# Mutations in a minibinder against a DUF3786 domain-containing protein

The binder covered a surface of helices and loops on its target, a DUF3786 domain-containing protein from a Clostridiales bacterium, where aromatic side chains lay among charged ones. All structures and binding changes were computed by a model that evaluated predicted interfaces; none was measured.

Target sequence: MKKTIVSNYERLNDEWAKRISGMDIDGLMKKLPELKREGDCLTIRHFARKYAMSLENFAIAAAEDDLPVTSNARLNIYTLLWYSREGAALTGDFKPFESLRGAGPFGPAFKKGVLAPFAAAFSGRTEALLQACEVLGGRRLNISDAGFELSAFDCIPVRYYFWDGDEEFPAQANMLFDMSCTDFIHVESIVTIATEGMRRIAEAAGVSLDRSAF

Starting binder, 72 residues: QEDFDPLEYIDYVLEENGITEEEAKERFQLFYQLLDYAEEVDVDDEEDIENFIDILYAFVAMFLYYKREERR

Structure prediction before any mutation:
């Protein structure tokens, strides 16, 4: 059954570029003010890193460095452009993933596939998480052993909470999202947003991360 | 242990639940991430296998729930 093939994930991103190519660019920029036109590209920041989408072929590349761009980052940007609704606005009411509109049935998979790997990677390494917060320009929160808010996008803040473990209990993590996030992006992409943020945090902290499911 | 094939197991579980691979790919982008994850499962690690199986069942439950809600 196993075959040597190009990642199915890369094919999905190519399909998204095609979908975005048919959209009204002026309309996109109106509904997403954080999206900027810079020459022949639209630019946007995703977890502090600047990306550029070509208006010629709609491919996404890094705008300020030569580091690789993950498939999750591309997907998150494409689906933000596609799903965002006119008039969507932050509420300031932050909820765990399973409480978001439509997310409940996927809660166990999010816990096992996203939150648990995050907690395991930073067990015993609270100072590394605090360092990552500074590197990524995050806002410290006065909750948990290392709580901070990062901007996946200006319209989608994500709060990362971490409670280190001890001899009796393993480390735990949670992630909270503004209730409006499902007005800006599809709930499935909230999962890949969480994972890309986790990857960026681990990169900034100099910590190896076991691969998450999503 | 080394005989466990995560991709074959996905096919098995989808079939048991009446889900075609084409349908899963068309309806949920997270299915692509699940396929990539399956290729990285450490088949010599029982805990990694158990985590994979739990995640697969959670995906299927999510799929069936949303598919049924879309038809109402």
């Amino acid at each position: 059954m196993k075959k040597t093939i190009v990642s199915n994930y890369e094919r999905l991103n190519d399909e998204w570029a095609k979908r975005i190519s048919g959209m009204d660019i002026d309309g996109l920029m109106k509904k997403l003010p954080e999206l900027k036109r810079e020459g022949d590209c639209l630019t946007i920041r995703h977890f502090a890193r600047k990306y550029a989408m070509s208006l010629e072929n709609f491919a996404i590349a890094a705008a300020e460095d030569d580091l690789p761009v993950t498939s999750n980052a591309r997907l998150n940007i494409y689906t933000l452009l596609w799903y965002s609704r006119e008039g969507a606005a932050l509420t300031g009411d932050f909820k765990p993933f399973e409480s978001l509109r439509g997310a409940g049935p996927f809660g166990p998979a999010f816990k096992k596939g996203v939150l648990a790997p995050f907690a395991a990677a930073f067990s015993g390494r609270t100072e590394a998480l605090l360092q990552a917060c500074e590197v990524l320009g995050g806002r410290r929160l006065n909750i948990s052993d290392a709580g901070f808010e990062l901007s996946a996008f200006d319209c989608i803040p994500v709060r990362y909470y971490f409670w280190d473990g001890d001899e009796e209990f393993p480390a735990q993590a949670n992630m909270l999202f503004d209730m409006s996030c499902t007005d800006f992006i599809h709930v499935e992409s909230i999962v890949t947003i969480a994972t890309e943020g986790m990857r960026r945090i681990a990169e900034a902290a100099g910590v190896s991360l076991d691969r998450s499911a999503f | 242990q080394e005989d466990f094939d995560p991709l074959e197991y996905i096919d098995y579980v989808l079939e048991e639940n009446g889900i075609t691979e084409e349908e899963a790919k068309e309806r949920f982008q997270l299915f692509y991430q699940l396929l990539d994850y399956a290729e990285e499962v450490d088949v010599d690690d029982e805990e990694d296998i158990e985590n994979f199986i739990d995640i697969l069942y959670a995906f299927v439950a999510m799929f069936l729930y949303y598919k049924r809600e879309e038809r109402r």

Each mutant was made from, and compared with, the running best, initially the starting binder.

## 1. E8L

Binder E8, in helix 1, had no steady contact with the target. The E8L mutant was predicted to bind about as tightly and was not kept. Leucine found no lasting partner either, which probably explained the indifference.

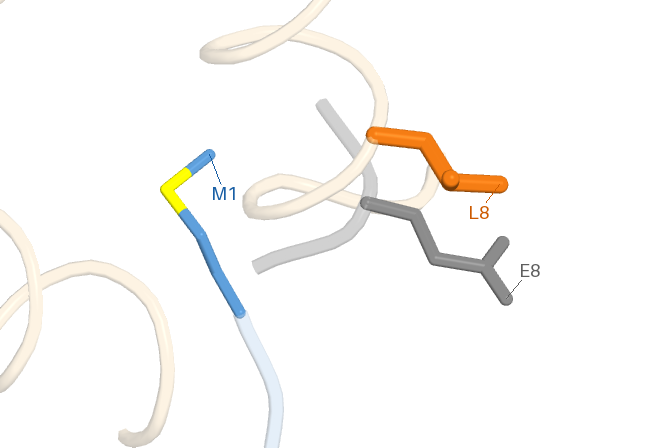
E8L is shown with the old side chain in gray, the new in orange and target M1 in blue. The close-ups each come from a single predicted structure, whose polar contacts are dashed; the text follows the consensus of the predictions, so the two can differ.

## 2. E26R

E26R reversed a charge in helix 2, where glutamate made no persistent target contact. Predicted binding was essentially unchanged, and glutamate stayed. Arginine also remained unengaged, and a lost contact between binder I55 and target A213 appeared to matter little.

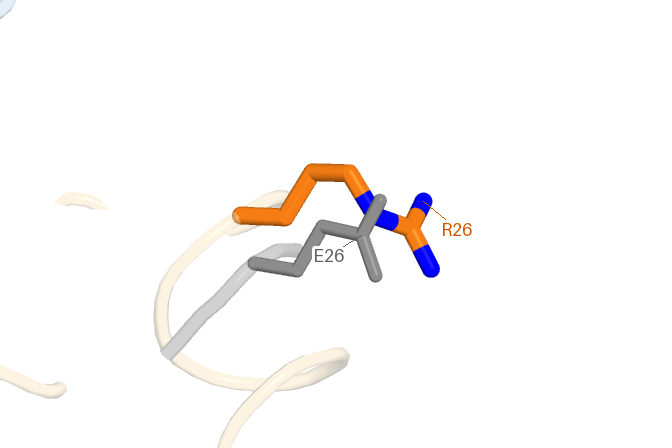
E26R is shown, with no target residue near enough to draw.

## 3. D11E

D11E lengthened a helix 1 side chain that lacked a steady target partner. Predicted binding stayed about level, so the running best stood. Glutamate reached target M1 and hydrogen-bonded to its backbone, but a bond to a potentially mobile chain end may have been worth little.

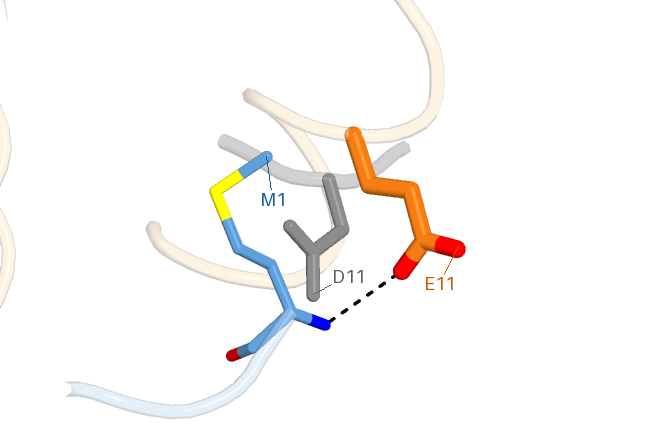
D11E is shown with target M1.

## 4. L30Y

Tyrosine replaced L30 of helix 3, which lay against target F106, E188, V191 and F214 and made a backbone hydrogen bond to E188. The mutant was predicted to bind more weakly and was discarded. It could not be placed reliably on the target; the larger, hydroxyl-bearing ring probably fitted this mostly nonpolar site poorly.

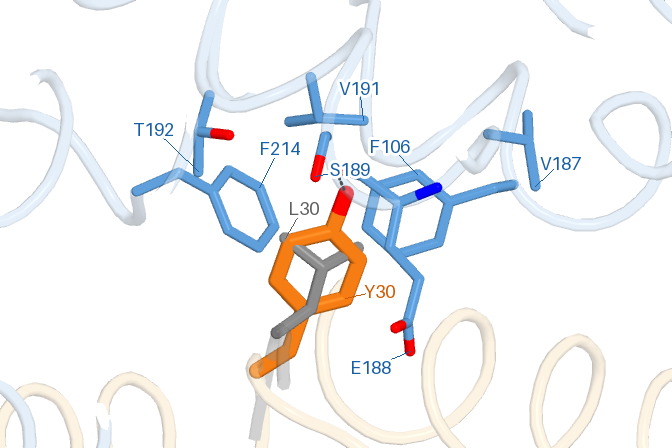
L30Y is shown with target residues including F106, E188, V191 and F214.

## 5. L35I, I55F, A58Y

Before these mutations, binder L35 in helix 3 grazed target N8. In helix 4, I55 met target K112, A213 and F214, and A58 met target A109. Weaker binding was predicted, and all three mutations were dropped. No dependable bound arrangement emerged. Two added rings may have crowded helix 4 against the target, although their effects were not separated.

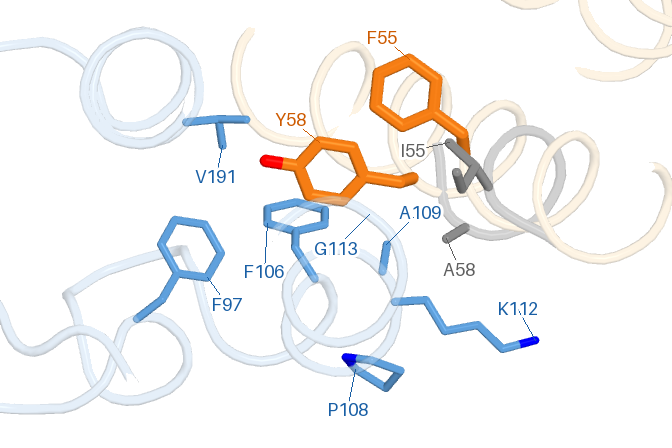
I55F and A58Y are shown with target residues including F106, A109 and K112.

## 6. Q29E, Q33N, D54W, Y66E

Among the four residues replaced, Q29 hydrogen-bonded to target E188 and S189, Q33 touched target Y9 and F214, D54 formed a salt bridge with target K112, and Y66 bonded to the backbone of target G102. This mutant was predicted to bind more weakly and was set aside. Its placement was too uncertain to assign contacts. An acid beside target E188 and removal of the salt bridge were both plausible costs.

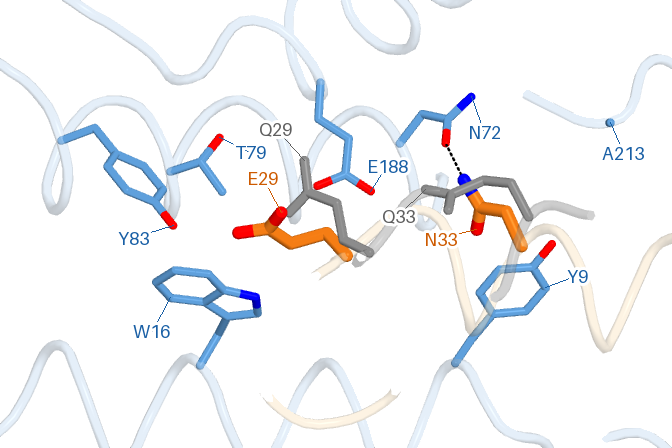
Q29E and Q33N are shown with target residues including Y9, N72 and E188.

## 7. Q29H, Q33R, L34I

These mutations all fell in helix 3, where Q29 bonded to target E188 and S189, Q33 rested on target Y9 and F214, and L34 only brushed target A213. The mutant was predicted to bind more tightly and became the running best.

H29 kept both hydrogen bonds and added contacts with target L75 and T192. R33 hydrogen-bonded to target Y9 and N72, while I34 reached target F214. Fuller packing and the new bonds probably helped, but no single mutation could be credited.

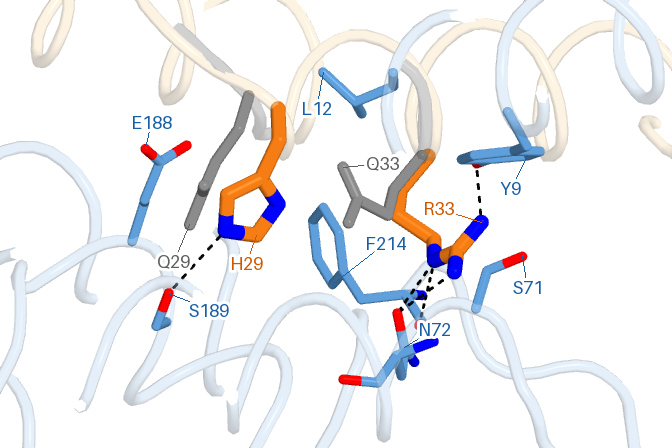
Q29H and Q33R are shown with target residues including Y9, N72, E188 and S189.

## 8. D36L, Y37L

Leucines replaced two helix 3 residues: D36, which touched target I5 and hydrogen-bonded to target Y9, and Y37, which lay against target R211 and A213. Predicted binding weakened, and neither was retained. L36 touched only target I5, L37 had no steady partner, and binder E40 and D48 lost their bonds to target R211. This patch seemed to need polar groups that leucine lacked.

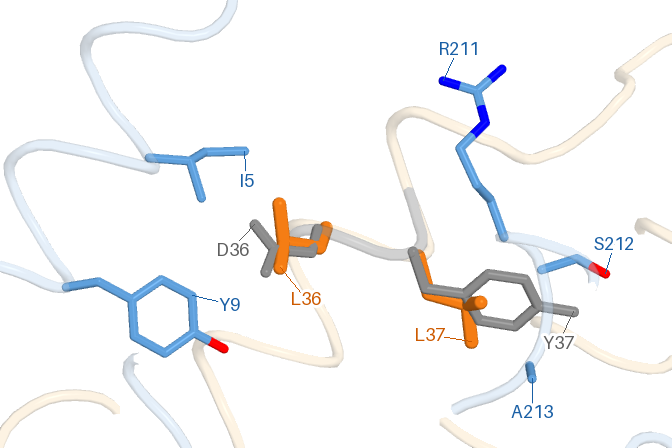
D36L and Y37L are shown with target I5, Y9, R211, S212 and A213.

## 9. N51D

N51, in helix 4, hydrogen-bonded to target K112. With aspartate there, the binder was predicted to bind more tightly, and N51D was carried forward. The hydrogen bond became a salt bridge, suggesting that the gain came from complementing the lysine's charge with almost no change in shape.

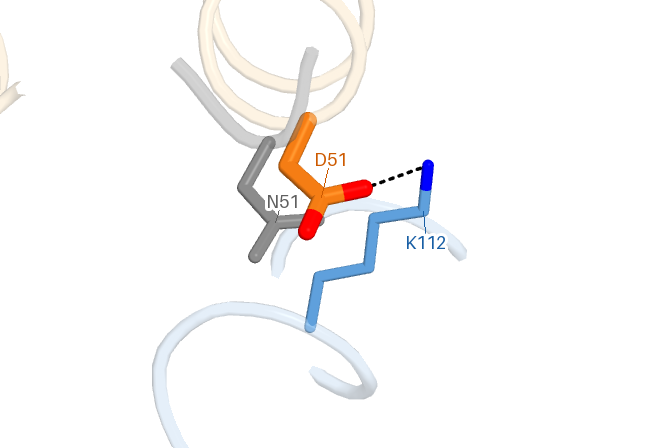
N51D is shown with target K112.

## 10. L7E, H29Q, R33K, I34L

L7E altered a helix 1 contact with target M1. The other mutations replaced H29, against target L75, E188, S189 and T192; R33, bonded to target Y9, S71 and N72; and I34, against target F214. Much weaker binding was predicted, leaving the running best in place.

E7 and L34 had no steady contacts, Q29 missed target T192, and K33 exchanged arginine's hydrogen bonds for one to the backbone of target F214. Any of these losses could have contributed.

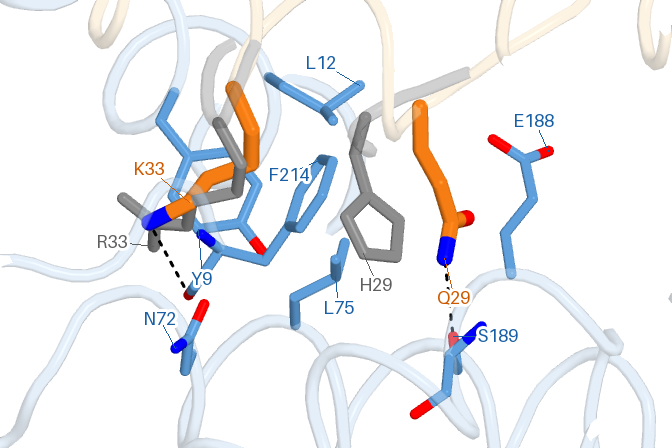
H29Q and R33K are shown with target residues including Y9, N72, L75 and E188.

## 11. A58V

A58V added two methyl groups where helix 4 met target F106. The mutant was predicted to bind far more weakly and was rejected. The model found no convincing placement for it, possibly because the helix approached the target too closely to admit a branched side chain.

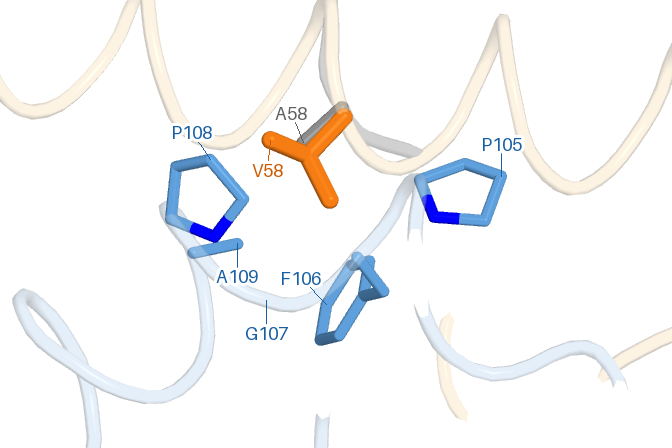
A58V is overlaid on the earlier design's pose, with target P105 through A109.

## 12. M62F

Phenylalanine replaced M62, another helix 4 residue touching target F106. Tighter binding was predicted, and M62F joined the running best. The ring contacted both F106 and V187 of the target, probably filling this hydrophobic patch more completely. Binder I34 also gained contact with target F106.

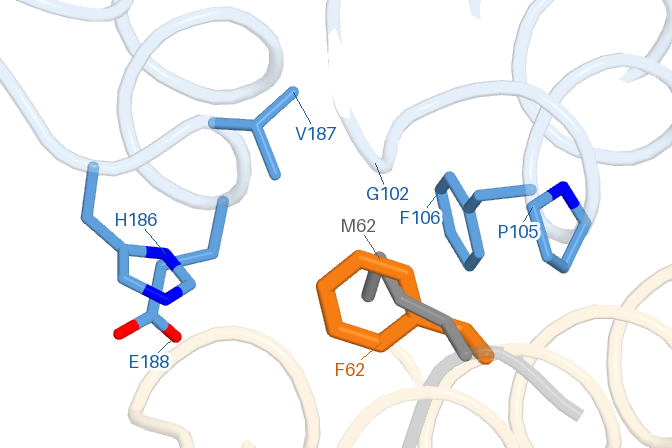
M62F is shown with target residues including F106 and V187.

## 13. I34L

I34L moved the branch point of a helix 3 side chain lying against target F106 and F214. The mutant was predicted to bind much more weakly, so isoleucine remained. Leucine held neither contact, implying that shape mattered beyond hydrophobicity. The same mutation may have explained much of the loss in mutant 10.

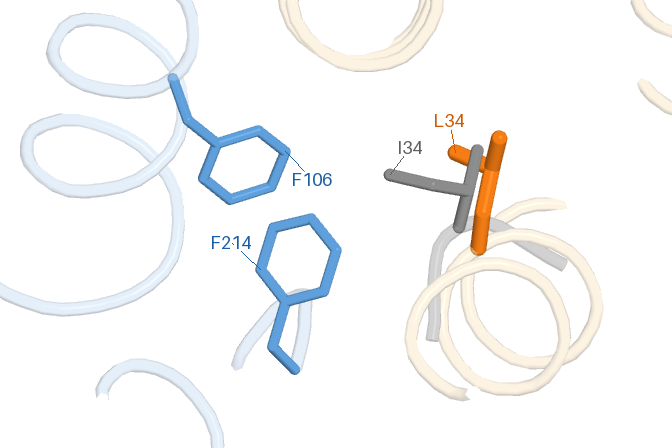
I34L is shown with target F106 and F214.

## 14. D36N

D36N neutralized the helix 3 aspartate that touched and hydrogen-bonded to target Y9. Predicted binding was far weaker, and aspartate was retained. Asparagine only skimmed target I5 and Y9, and binder I34 lost target F106. As with leucine in mutant 8, the bond to Y9 disappeared, suggesting that it relied on the carboxylate, a strong acceptor.

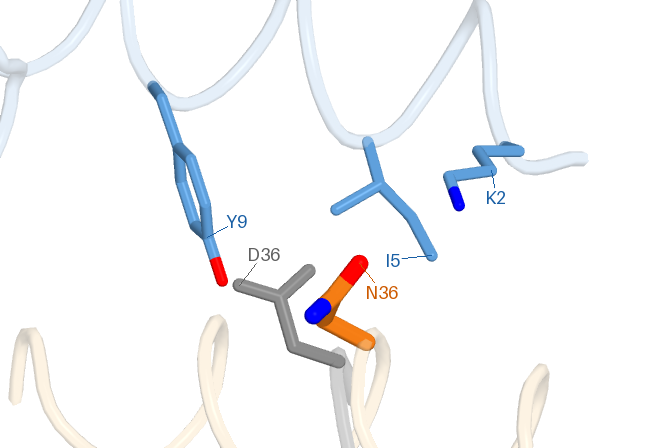
D36N is shown with target K2, I5 and Y9.

## 15. R33K, E39K, A58S, Y66H

In helix 3, R33 bonded to target Y9 and N72, and E39 touched target M1 and I5. In helix 4, A58 met target F106 and A109, and Y66 met target G102, H186 and V187. Together, the four mutations were predicted to tighten binding, and all were kept.

K33 retained the bond to target N72, and K39 the contact with target I5. S58 hydrogen-bonded to the target backbone at P105 and A109, as H66 did at G102. Serine may have been small enough to fit where valine was not, although its contribution was not isolated.

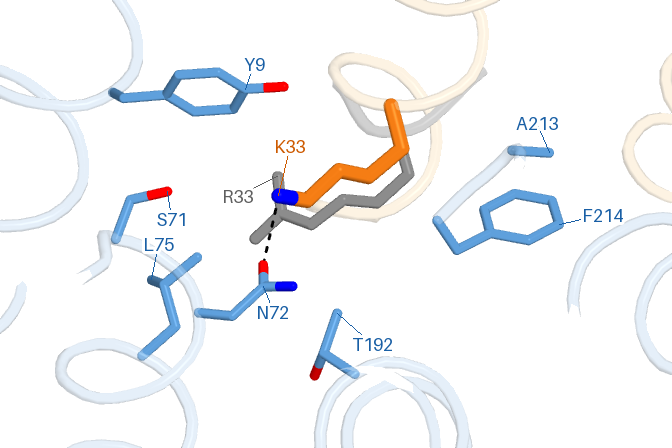
R33K is shown with target residues including Y9, N72 and F214.

## 16. H29F, D54E

H29F replaced the helix 3 histidine touching target L75, E188 and T192 and bonded to S189; D54E lengthened a helix 4 acid paired with target K112. The mutant was predicted to bind more tightly and became the running best. F29 kept those neighbors, packing against target S189 without the hydrogen bond. E54 preserved the salt bridge and reached target P108. Better packing at either position could have accounted for the gain.

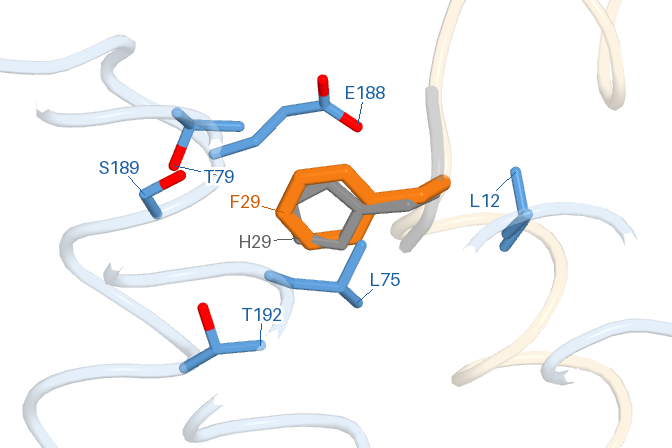
H29F is shown with target residues including L75, E188, S189 and T192.

## The final design and the target's preferences

Mutant 16 was the overall best and was predicted to bind far more tightly than the starting binder, with a confidently modelled interface. It carried Q29F, Q33K, L34I, E39K, N51D, D54E, A58S, M62F and Y66H.

Final sequence: QEDFDPLEYIDYVLEENGITEEEAKERFFLFYKILDYAKEVDVDDEEDIEDFIEILYSFVAFFLYHKREERR

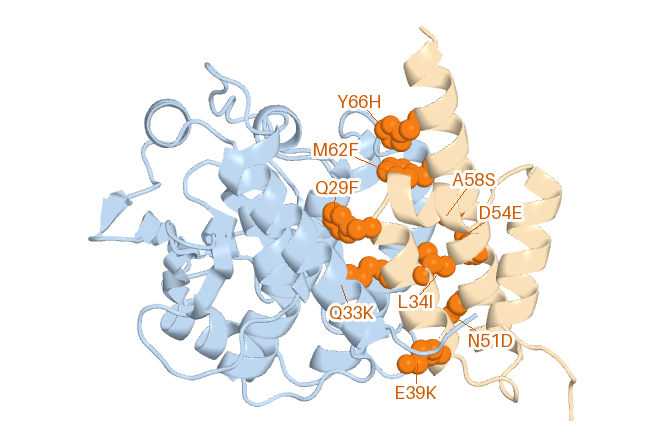
The final complex is shown with the target in pale blue, the binder in pale orange and side chains differing from the start as orange spheres.

The predictions favored a binder whose helices 3 and 4 fitted closely around target F106, V187, V191 and F214, using leucine at 30, isoleucine at 34 and phenylalanine at 62. Around this hydrophobic center, they favored aspartate at 36 for target Y9 and at 51 for target K112. With support only from combined mutations, they also favored a ring at 29, a long basic side chain at 33 reaching target N72, an acid at 54 and serine at 58.

The changes predicted to be worth avoiding were tyrosine at 30, leucine at 34, loss of the carboxylate at 36 and branched or bulky side chains at 58. Single mutations at the peripheral binder positions 8, 11 and 26 made little predicted difference.